# Minibinder mutations against a DUF3870 domain-containing protein

The target is a DUF3870 domain-containing protein from Bacillaceae.

Target sequence: MFDQDSIYIVGEAKSPSNNPITEQYKVFFIGFVVDRLSGKIIDAEATSILSITSSFIRHLFVGKNIRETDQIVKAIEEKYYGSSQKAVIVAFRHASQKFNQLHNV

Starting binder sequence: SFSEREIERHIRRFADVLLRFLGKEGDEEKRELLIRNLRRLLREGDEQFERVRRELEKEFSPEDVEFLMSAIGFFVSEVREEDERRRRAAQ

Co-folded model of the target and the binder:
């Protein structure tokens, strides 16, 4: 049985819109596969337009611990200069908060 | 600006990403529905968002529609921002 301790957590970030029709619909998502026991990020995928952007976002997260928010946020700020940088940070923090809530049951 | 071929590649890739998020990868009928509606939004404008919602409600659960509409809004915004950037660079 492979990796029954893995869980899937989706983090989201609402993006500002200068279009009132789309304001309520503009949300950026990152899905994380995380080891429930260790908090190790096994995989990540974002809903970005470019595959290379999603691959680089995956690269930033895989192997890191979802609990280590300050270190990961610093890495994003230092390495990811895409226009969605803030959205990546917010979506990650949201996923990290969800993970922490699972351990406060 | 994006060529028609480039936009079509982005639409098709994004439909696959959306289905992967929902665990419905390989559902060709849902894939084609997503592609048609993404194409509609990009060609006809944002006033088509409510029509897209109604179309997706026919094939997806309410929870999935909520996710889809939100992610599609982000995608459309990104396509338009990138298209605008390319126009500036070409001048």
């Amino acid at each position: 049985m492979f990796d029954q301790d893995s869980i899937y957590i989706v983090g989201e970030a609402k993006s500002p819109s200068n279009n009132p029709i789309t304001e309520q619909y503009k949300v950026f998502f990152i899905g994380f596969v995380v080891d429930r026991l260790s908090g190790k990020i096994i995989d990540a995928e974002a809903t970005s337009i470019l595959s290379i952007t999603s691959s680089f976002i995956r690269h930033l997260f895989v192997g890191k611990n979802i609990r280590e928010t300050d270190q990961i946020v610093k890495a994003i700020e230092e390495k990811y200069y895409g226009s969605s940088q803030k959205a990546v940070i917010v979506a990650f923090r949201h996923a990290s908060q969800k993970f922490n809530q699972l351990h406060n049951v | 600006s994006f060529s028609e071929r480039e936009i079509e590649r982005h639409i098709r890739r994004f439909a696959d990403v959306l289905l992967r998020f929902l665990g419905k990868e390989g559902d060709e009928e849902k894939r084609e529905l997503l592609i048609r509606n993404l194409r509609r939004l990009l060609r006809e404008g944002d006033e088509q968002f409510e029509r897209v919602r109604r179309e997706l409600e026919k094939e997806f659960s309410p929870e999935d529609v909520e996710f889809l509409m939100s992610a599609i809004g982000f995608f459309v915004s990104e396509v338009r921002e990138e298209d605008e950037r390319r126009r500036r660079a070409a001048q």

All structures and binding outcomes here are computed predictions, not measurements.

1. Would F14Y, in the binder's helix 1, be a gain or a loss for binding? Result: A predicted gain. Tyr14 rests against the target's loop residue Thr47, as Phe14 did, while the binder's His10 loses its packing against target Ile49 and its Glu78 loses a hydrogen bond to that residue's backbone. These contacts do not explain the benefit of the added hydroxyl. This design becomes the parent sequence, the best so far and the basis for comparison.

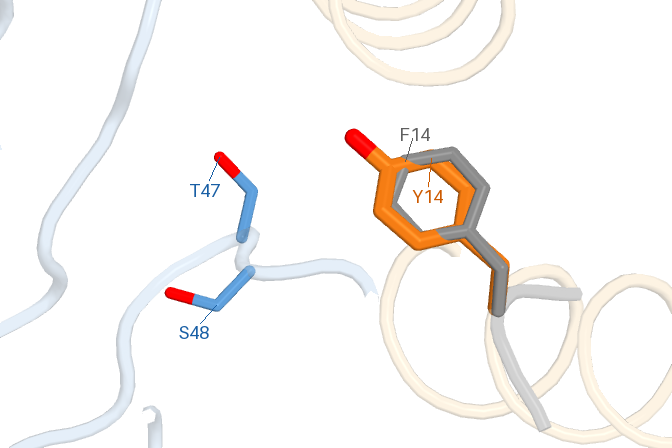
F14Y beside target Thr47 and Ser48, with the old side chain gray, the new one orange and target residues blue. Here and below, any dashes link polar atoms that lie close in one sampled model; only those that persist from model to model count as bonds in the text.

2. Suppose F74V is introduced in helix 4. What happens to binding? Result: Predicted binding decreases sharply. Phe74 lies against target Lys26, Val27 and Phe28, but with valine the binder cannot be placed reliably. A short, branched side chain probably cannot cover the surface that the ring does. The mutation is dropped.

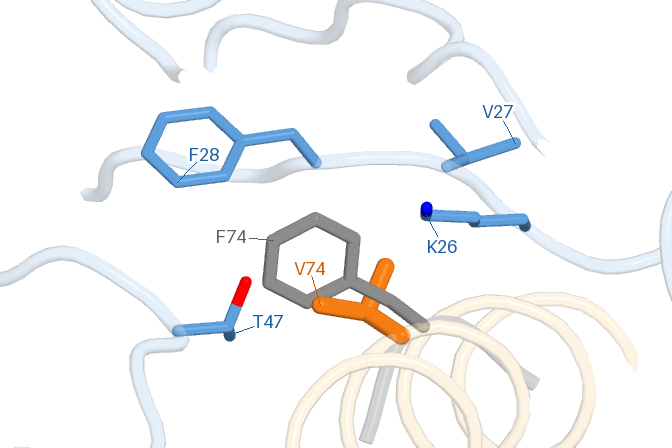
F74V with target Lys26, Val27, Phe28 and Thr47.

3. What happens to binding with R53V, in helix 3? Result: It is predicted to get much weaker. Arg53 hydrogen-bonds to Tyr25 in a target loop, and the valine design has no dependable bound structure. Valine has neither the reach nor the polar group for that bond, which may account for the loss. Arg53 stays.

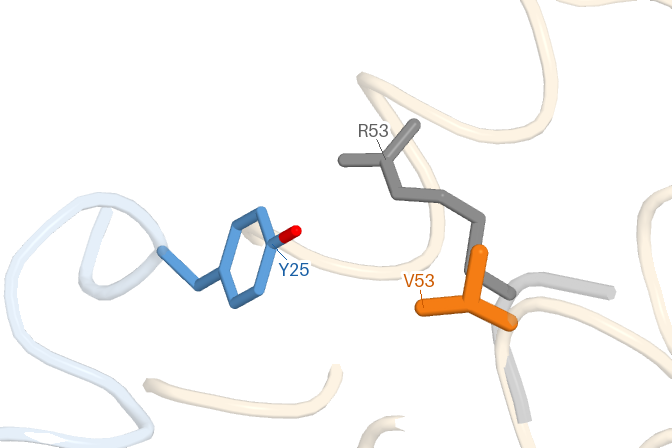
R53V with target Tyr25.

4. Does S77D, in helix 4, hurt or help binding? Result: It hurts predicted binding. Ser77 touches and hydrogen-bonds to target Lys26. Asp77 keeps the contact and forms a salt bridge, but the binder's Glu81 loses its own bridge to the same lysine. The new charge pair seems merely to displace an existing one, and the parent sequence is unchanged.

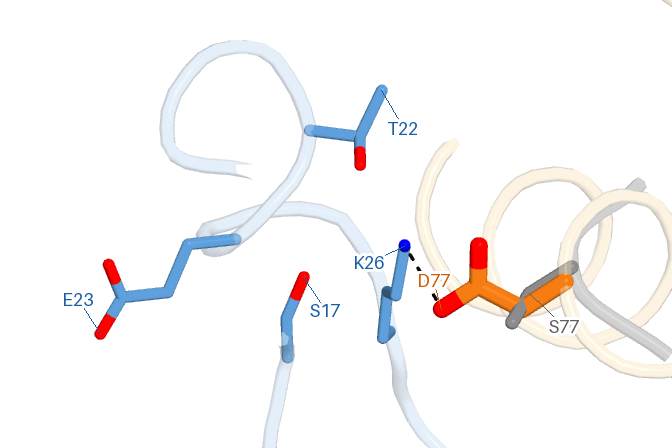
S77D with target Ser17, Thr22, Glu23 and Lys26.

5. What verdict would you give D46P, in helix 3? Result: Unfavourable; predicted binding goes down. Asp46 sits against target Ile21 and Thr22, whereas Pro46 reaches only Thr22. Losing the carboxylate may matter, and proline could also constrain the helix backbone. The mutation is not kept.

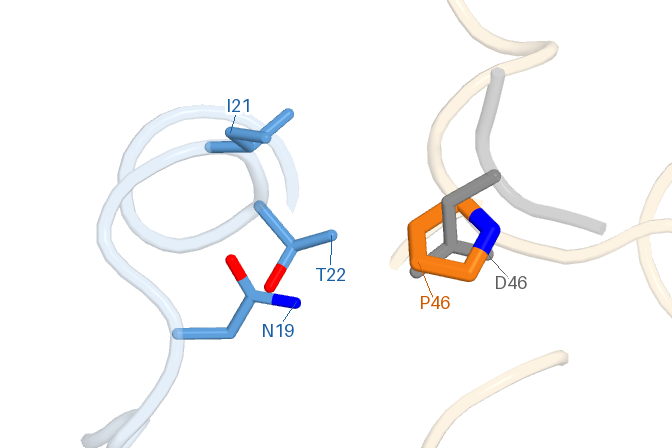
D46P with target Asn19, Ile21 and Thr22.

6. Would F75W, in helix 4, be a gain or a loss? Result: A large predicted loss. Phe75 makes a hydrophobic contact with the target's loop residue Ile49, and with tryptophan no convincing complex emerges. The larger ring system may not fit the available space. The parent sequence keeps Phe75.

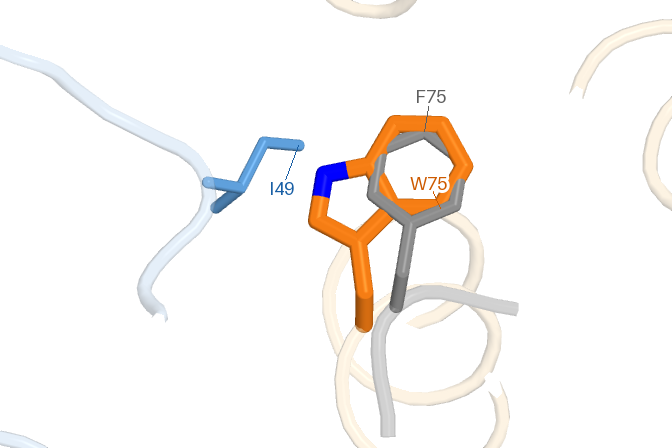
F75W with target Ile49.

7. Suppose E78W is introduced in helix 4. How does binding respond? Result: Predicted binding decreases. Glu78 touches target Ile49, while Trp78 touches both Ile49 and Leu50, and the binder's His10 and Phe74 also come into contact with Ile49. The extra packing does not explain the decline, and it shows that more contact need not mean a better design. Glu78 is retained.

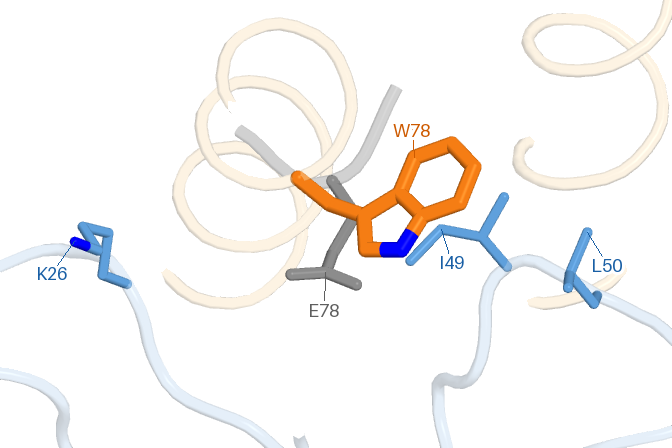
E78W with target Lys26, Ile49 and Leu50.

8. What happens to binding with F74W, in helix 4? Result: It is predicted to improve. Phe74 contacts target Lys26, Val27 and Phe28. Trp74 gives up Lys26, holds on to the two strand residues and extends to Ser15 and Ser84 in the target's loops. Together with the valine result, this suggests that the site rewards a broad aromatic surface. The parent sequence now carries F14Y and F74W.

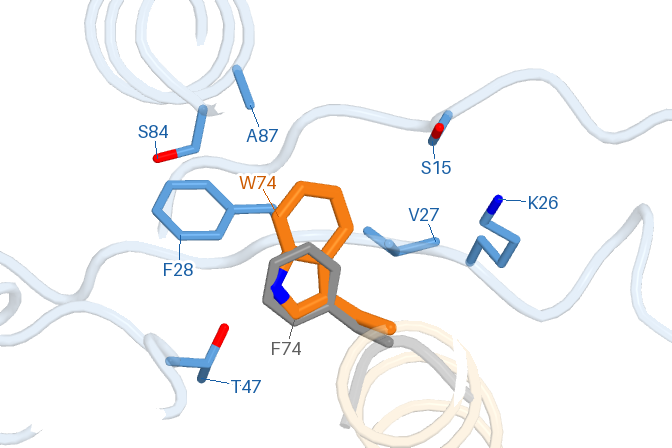
F74W with target Ser15, Lys26, Val27, Phe28, Thr47, Ser84 and Ala87.

9. Does D46T, in helix 3, hurt or help? Result: It is predicted to hurt binding. In the current parent sequence, Asp46 hydrogen-bonds to target Asn19 and leans on Thr22. Thr46 keeps the bond but packs against Asn19 in place of Thr22. Since proline retains the Thr22 contact and also fares worse, aspartate's charge or shape may matter more than that one contact. Asp46 stays.

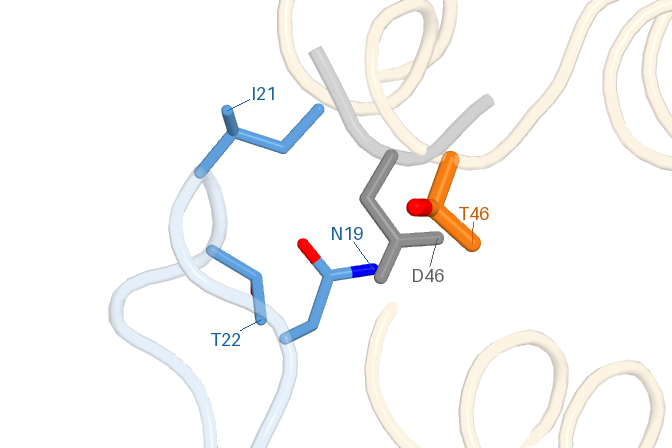
D46T with target Asn19, Ile21 and Thr22.

10. What is your verdict on R53A, in helix 3? Result: Unfavourable; computed binding goes down. The hydrogen bond from Arg53 to target Tyr25 disappears, and Ala53 makes no consistent contact with the target. As with valine, a short nonpolar side chain appears unable to span the gap. The mutation is discarded.

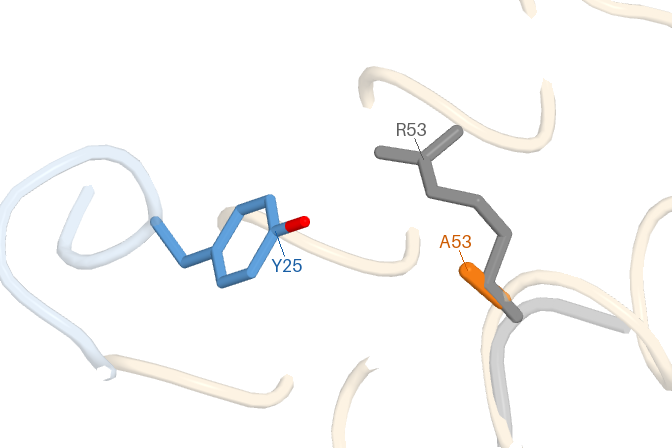
R53A with target Tyr25.

11. Would R13H, in helix 1, be a gain or a loss? Result: Neither; predicted binding is about the same. Arg13 hydrogen-bonds to the backbone of target Ser48 and Ile49 and touches Ser51. His13 keeps only the Ser48 bond but lies against Ile49, Leu50 and Ser51. The binder's His10 also gains contact with target Leu50, and its Tyr14 with target Ser48. Added packing may offset the lost bond. The parent sequence keeps Arg13.

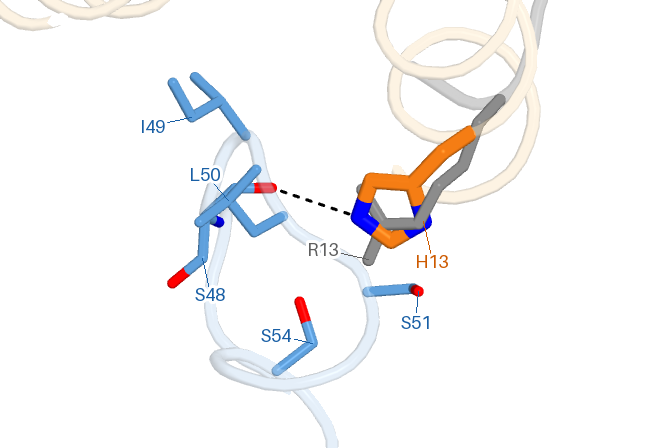
R13H with target Ser48, Ile49, Leu50, Ser51 and Ser54.

12. Suppose F21R is introduced in helix 1. What happens to binding? Result: Predicted binding decreases greatly. Phe21 covers target Phe29, Ile30, Gly31, Glu45, Ala46 and Thr47, mostly strand residues. Arg21 instead touches target Val10 and Phe29 and forms a salt bridge with Glu12, and the binder shifts. Its His10, Val17 and Phe67 gain contacts, while Arg13 and Asp46 lose some. A salt bridge is apparently a poor substitute for a flat, nonpolar ring here, and Phe21 stays.

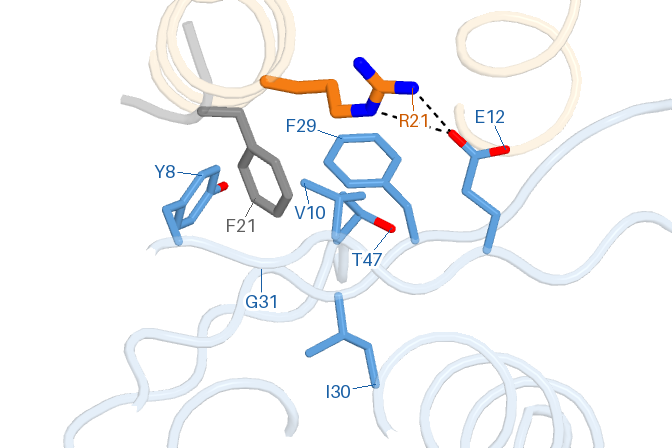
F21R with target Tyr8, Val10, Glu12, Phe29, Ile30, Gly31 and Thr47.

13. What happens to binding with M69W, in helix 4? Result: It is expected to get much weaker. Met69 rests on target Tyr25, whereas Trp69 contacts Thr22 and Gln24 and hydrogen-bonds to Gln24. Elsewhere in the binder, Phe49 loses target Tyr25, Trp74 loses target Ser15, and Asp46 trades its packing on target Thr22 for Asn19. The bulky ring probably disturbs the fit around Tyr25. The mutation is dropped.

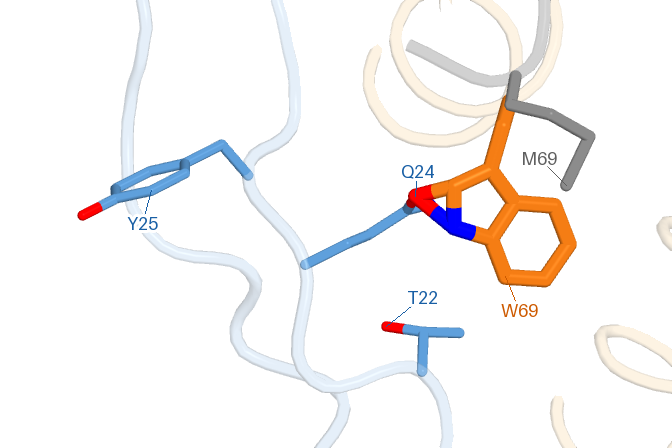
M69W with target Thr22, Gln24 and Tyr25.

14. Does S70Y, in helix 4, hurt or help? Result: It hurts modelled binding. Tyr70 preserves the serine's contacts with target Val27 and Phe29, including the backbone-to-backbone hydrogen bond with Val27. It adds target Gln24 and Tyr25, and the binder's Arg53 gains packing against Tyr25 too. With nothing lost, the contacts offer no clear explanation. Ser70 is retained.

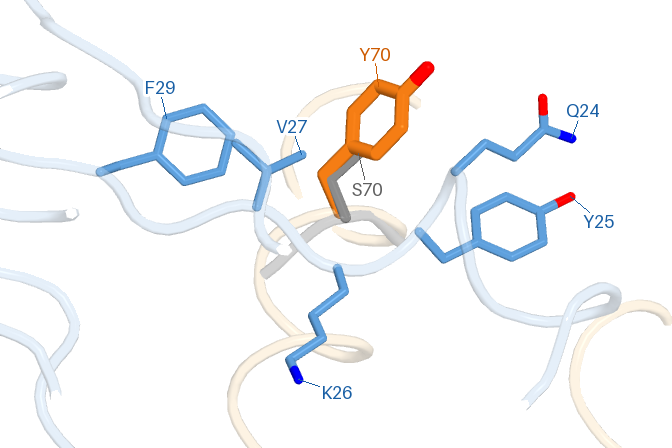
S70Y with target Gln24, Tyr25, Lys26, Val27 and Phe29.

15. What verdict would you give M69K, in helix 4? Result: Strongly unfavourable; predicted binding goes far down. Met69 lies against target Tyr25, but Lys69 finds no lasting partner on the target. Although similar in length, charged lysine may favour the solvent. Both replacements at this position lose Tyr25, which suggests that this contact matters. Met69 stays.

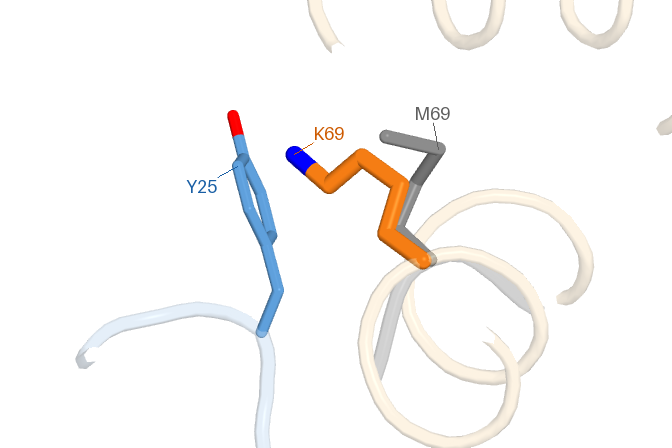
M69K with target Tyr25.

16. Would F21Y, in helix 1, be a gain or a loss? Result: A large predicted loss. Phe21 lies across the target's strands around Gly31, and adding a hydroxyl leaves the binder without a reliable placement. There may be no room for that group, or no hydrogen-bond partner to offset its burial. The parent sequence is unchanged.

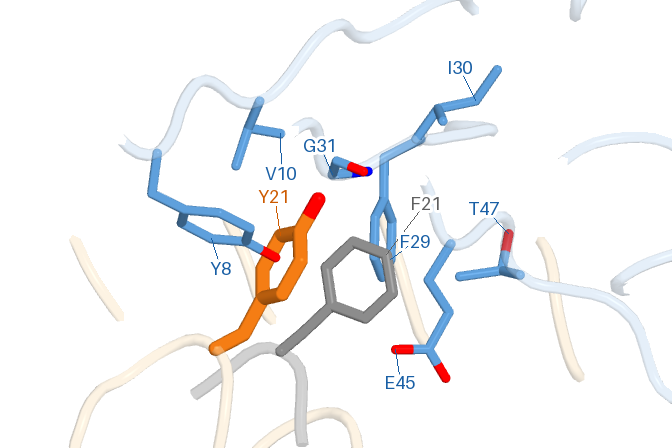
F21Y with target Tyr8, Val10, Phe29, Ile30, Gly31, Glu45 and Thr47.

17. Suppose R20D is introduced in helix 1. How does binding respond? Result: Predicted binding decreases steeply. Arg20 forms a salt bridge with Glu45 on a target strand, and with aspartate the bound arrangement becomes uncertain. Reversing the charge probably turns attraction into repulsion. Arg20 is kept.

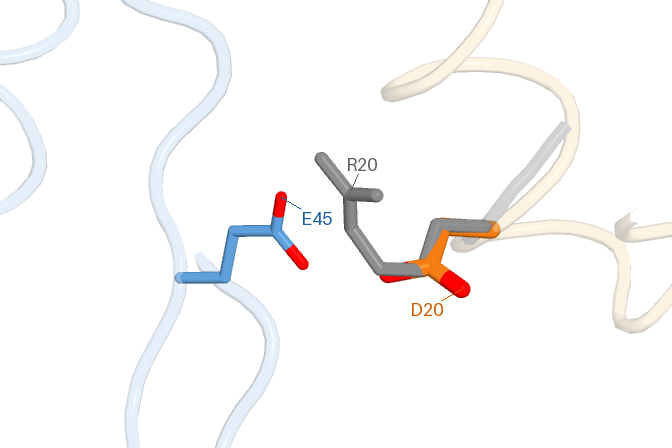
R20D with target Glu45.

18. What happens to binding with H10M, in helix 1? Result: It is predicted to improve greatly. His10 only grazes target Ile49 and Leu50, while Met10 settles against both. The binder's Phe21 also gains target Val10, although Arg13 loses its bond to the backbone of target Ile49. A flexible, nonpolar side chain likely suits these aliphatic loop residues better than a polar ring does. H10M joins the parent sequence.

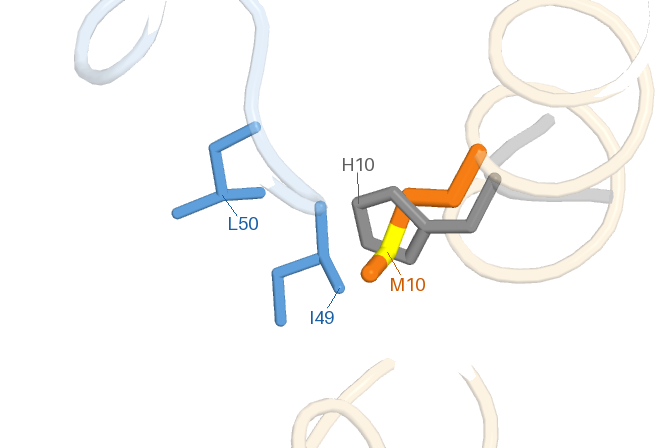
H10M with target Ile49 and Leu50.

19. Does A71E, in helix 4, hurt or help? Result: It is predicted to hurt binding badly. Ala71 sits against target Phe29, and the glutamate design yields no trustworthy complex. A larger, charged side chain is probably hard to accommodate so close to that hydrophobic ring. Ala71 stays.

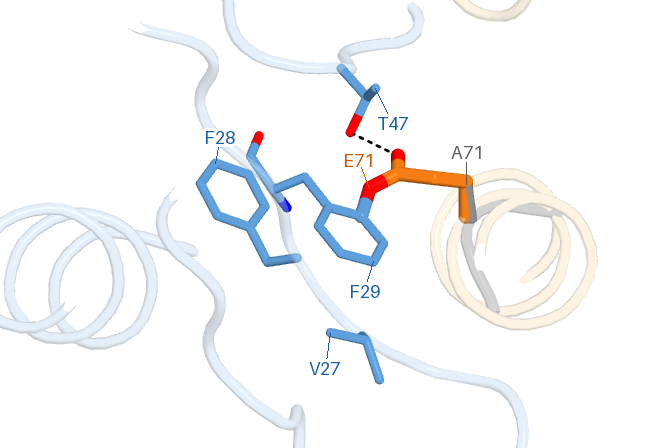
A71E with target Val27, Phe28, Phe29 and Thr47.

The best design overall carries H10M, F14Y and F74W. Its interface is modelled with confidence, and it is predicted to bind far better than the starting design.

Final binder sequence: SFSEREIERMIRRYADVLLRFLGKEGDEEKRELLIRNLRRLLREGDEQFERVRRELEKEFSPEDVEFLMSAIGWFVSEVREEDERRRRAAQ

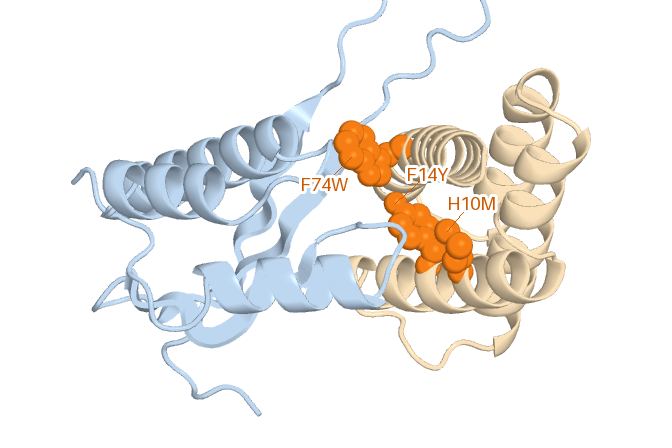
The whole final complex, with the target pale blue, the binder pale orange and the side chains changed by H10M, F14Y and F74W as orange spheres.

The predictions favour a binder that meets the target's strands and neighbouring loops with closely fitted, largely nonpolar side chains from helices 1 and 4. Binder position 21 calls for phenylalanine over target Phe29 to Gly31. Position 74 does best with tryptophan, which in the final design contacts target Lys26, Val27, Phe28, Ser84 and Ala87 and hydrogen-bonds to the backbone of Thr47. Along the target loop from Thr47 to Leu50, the preferred binder residues are methionine at 10, tyrosine at 14 and phenylalanine at 75. Beside target Phe29, the binder's small Ser70 and Ala71 outperform the larger replacements tried.

Among polar positions, the predictions favour the binder's Arg20 opposite target Glu45, along with its Asp46, Ser77 and Glu78, while position 13 accepts arginine or histidine. Binder Arg53 and Met69 are also worth keeping, although their earlier contacts with target Tyr25 do not appear in the final model.

The changes to avoid are new charges at binder positions 21, 69, 71 and 77, a charge reversal at 20, a hydroxyl on the ring at 21, shorter side chains at 53 and 74, and extra bulk at 69, 70, 75 and 78. On this target, an added contact or salt bridge is not by itself a sign of better predicted binding.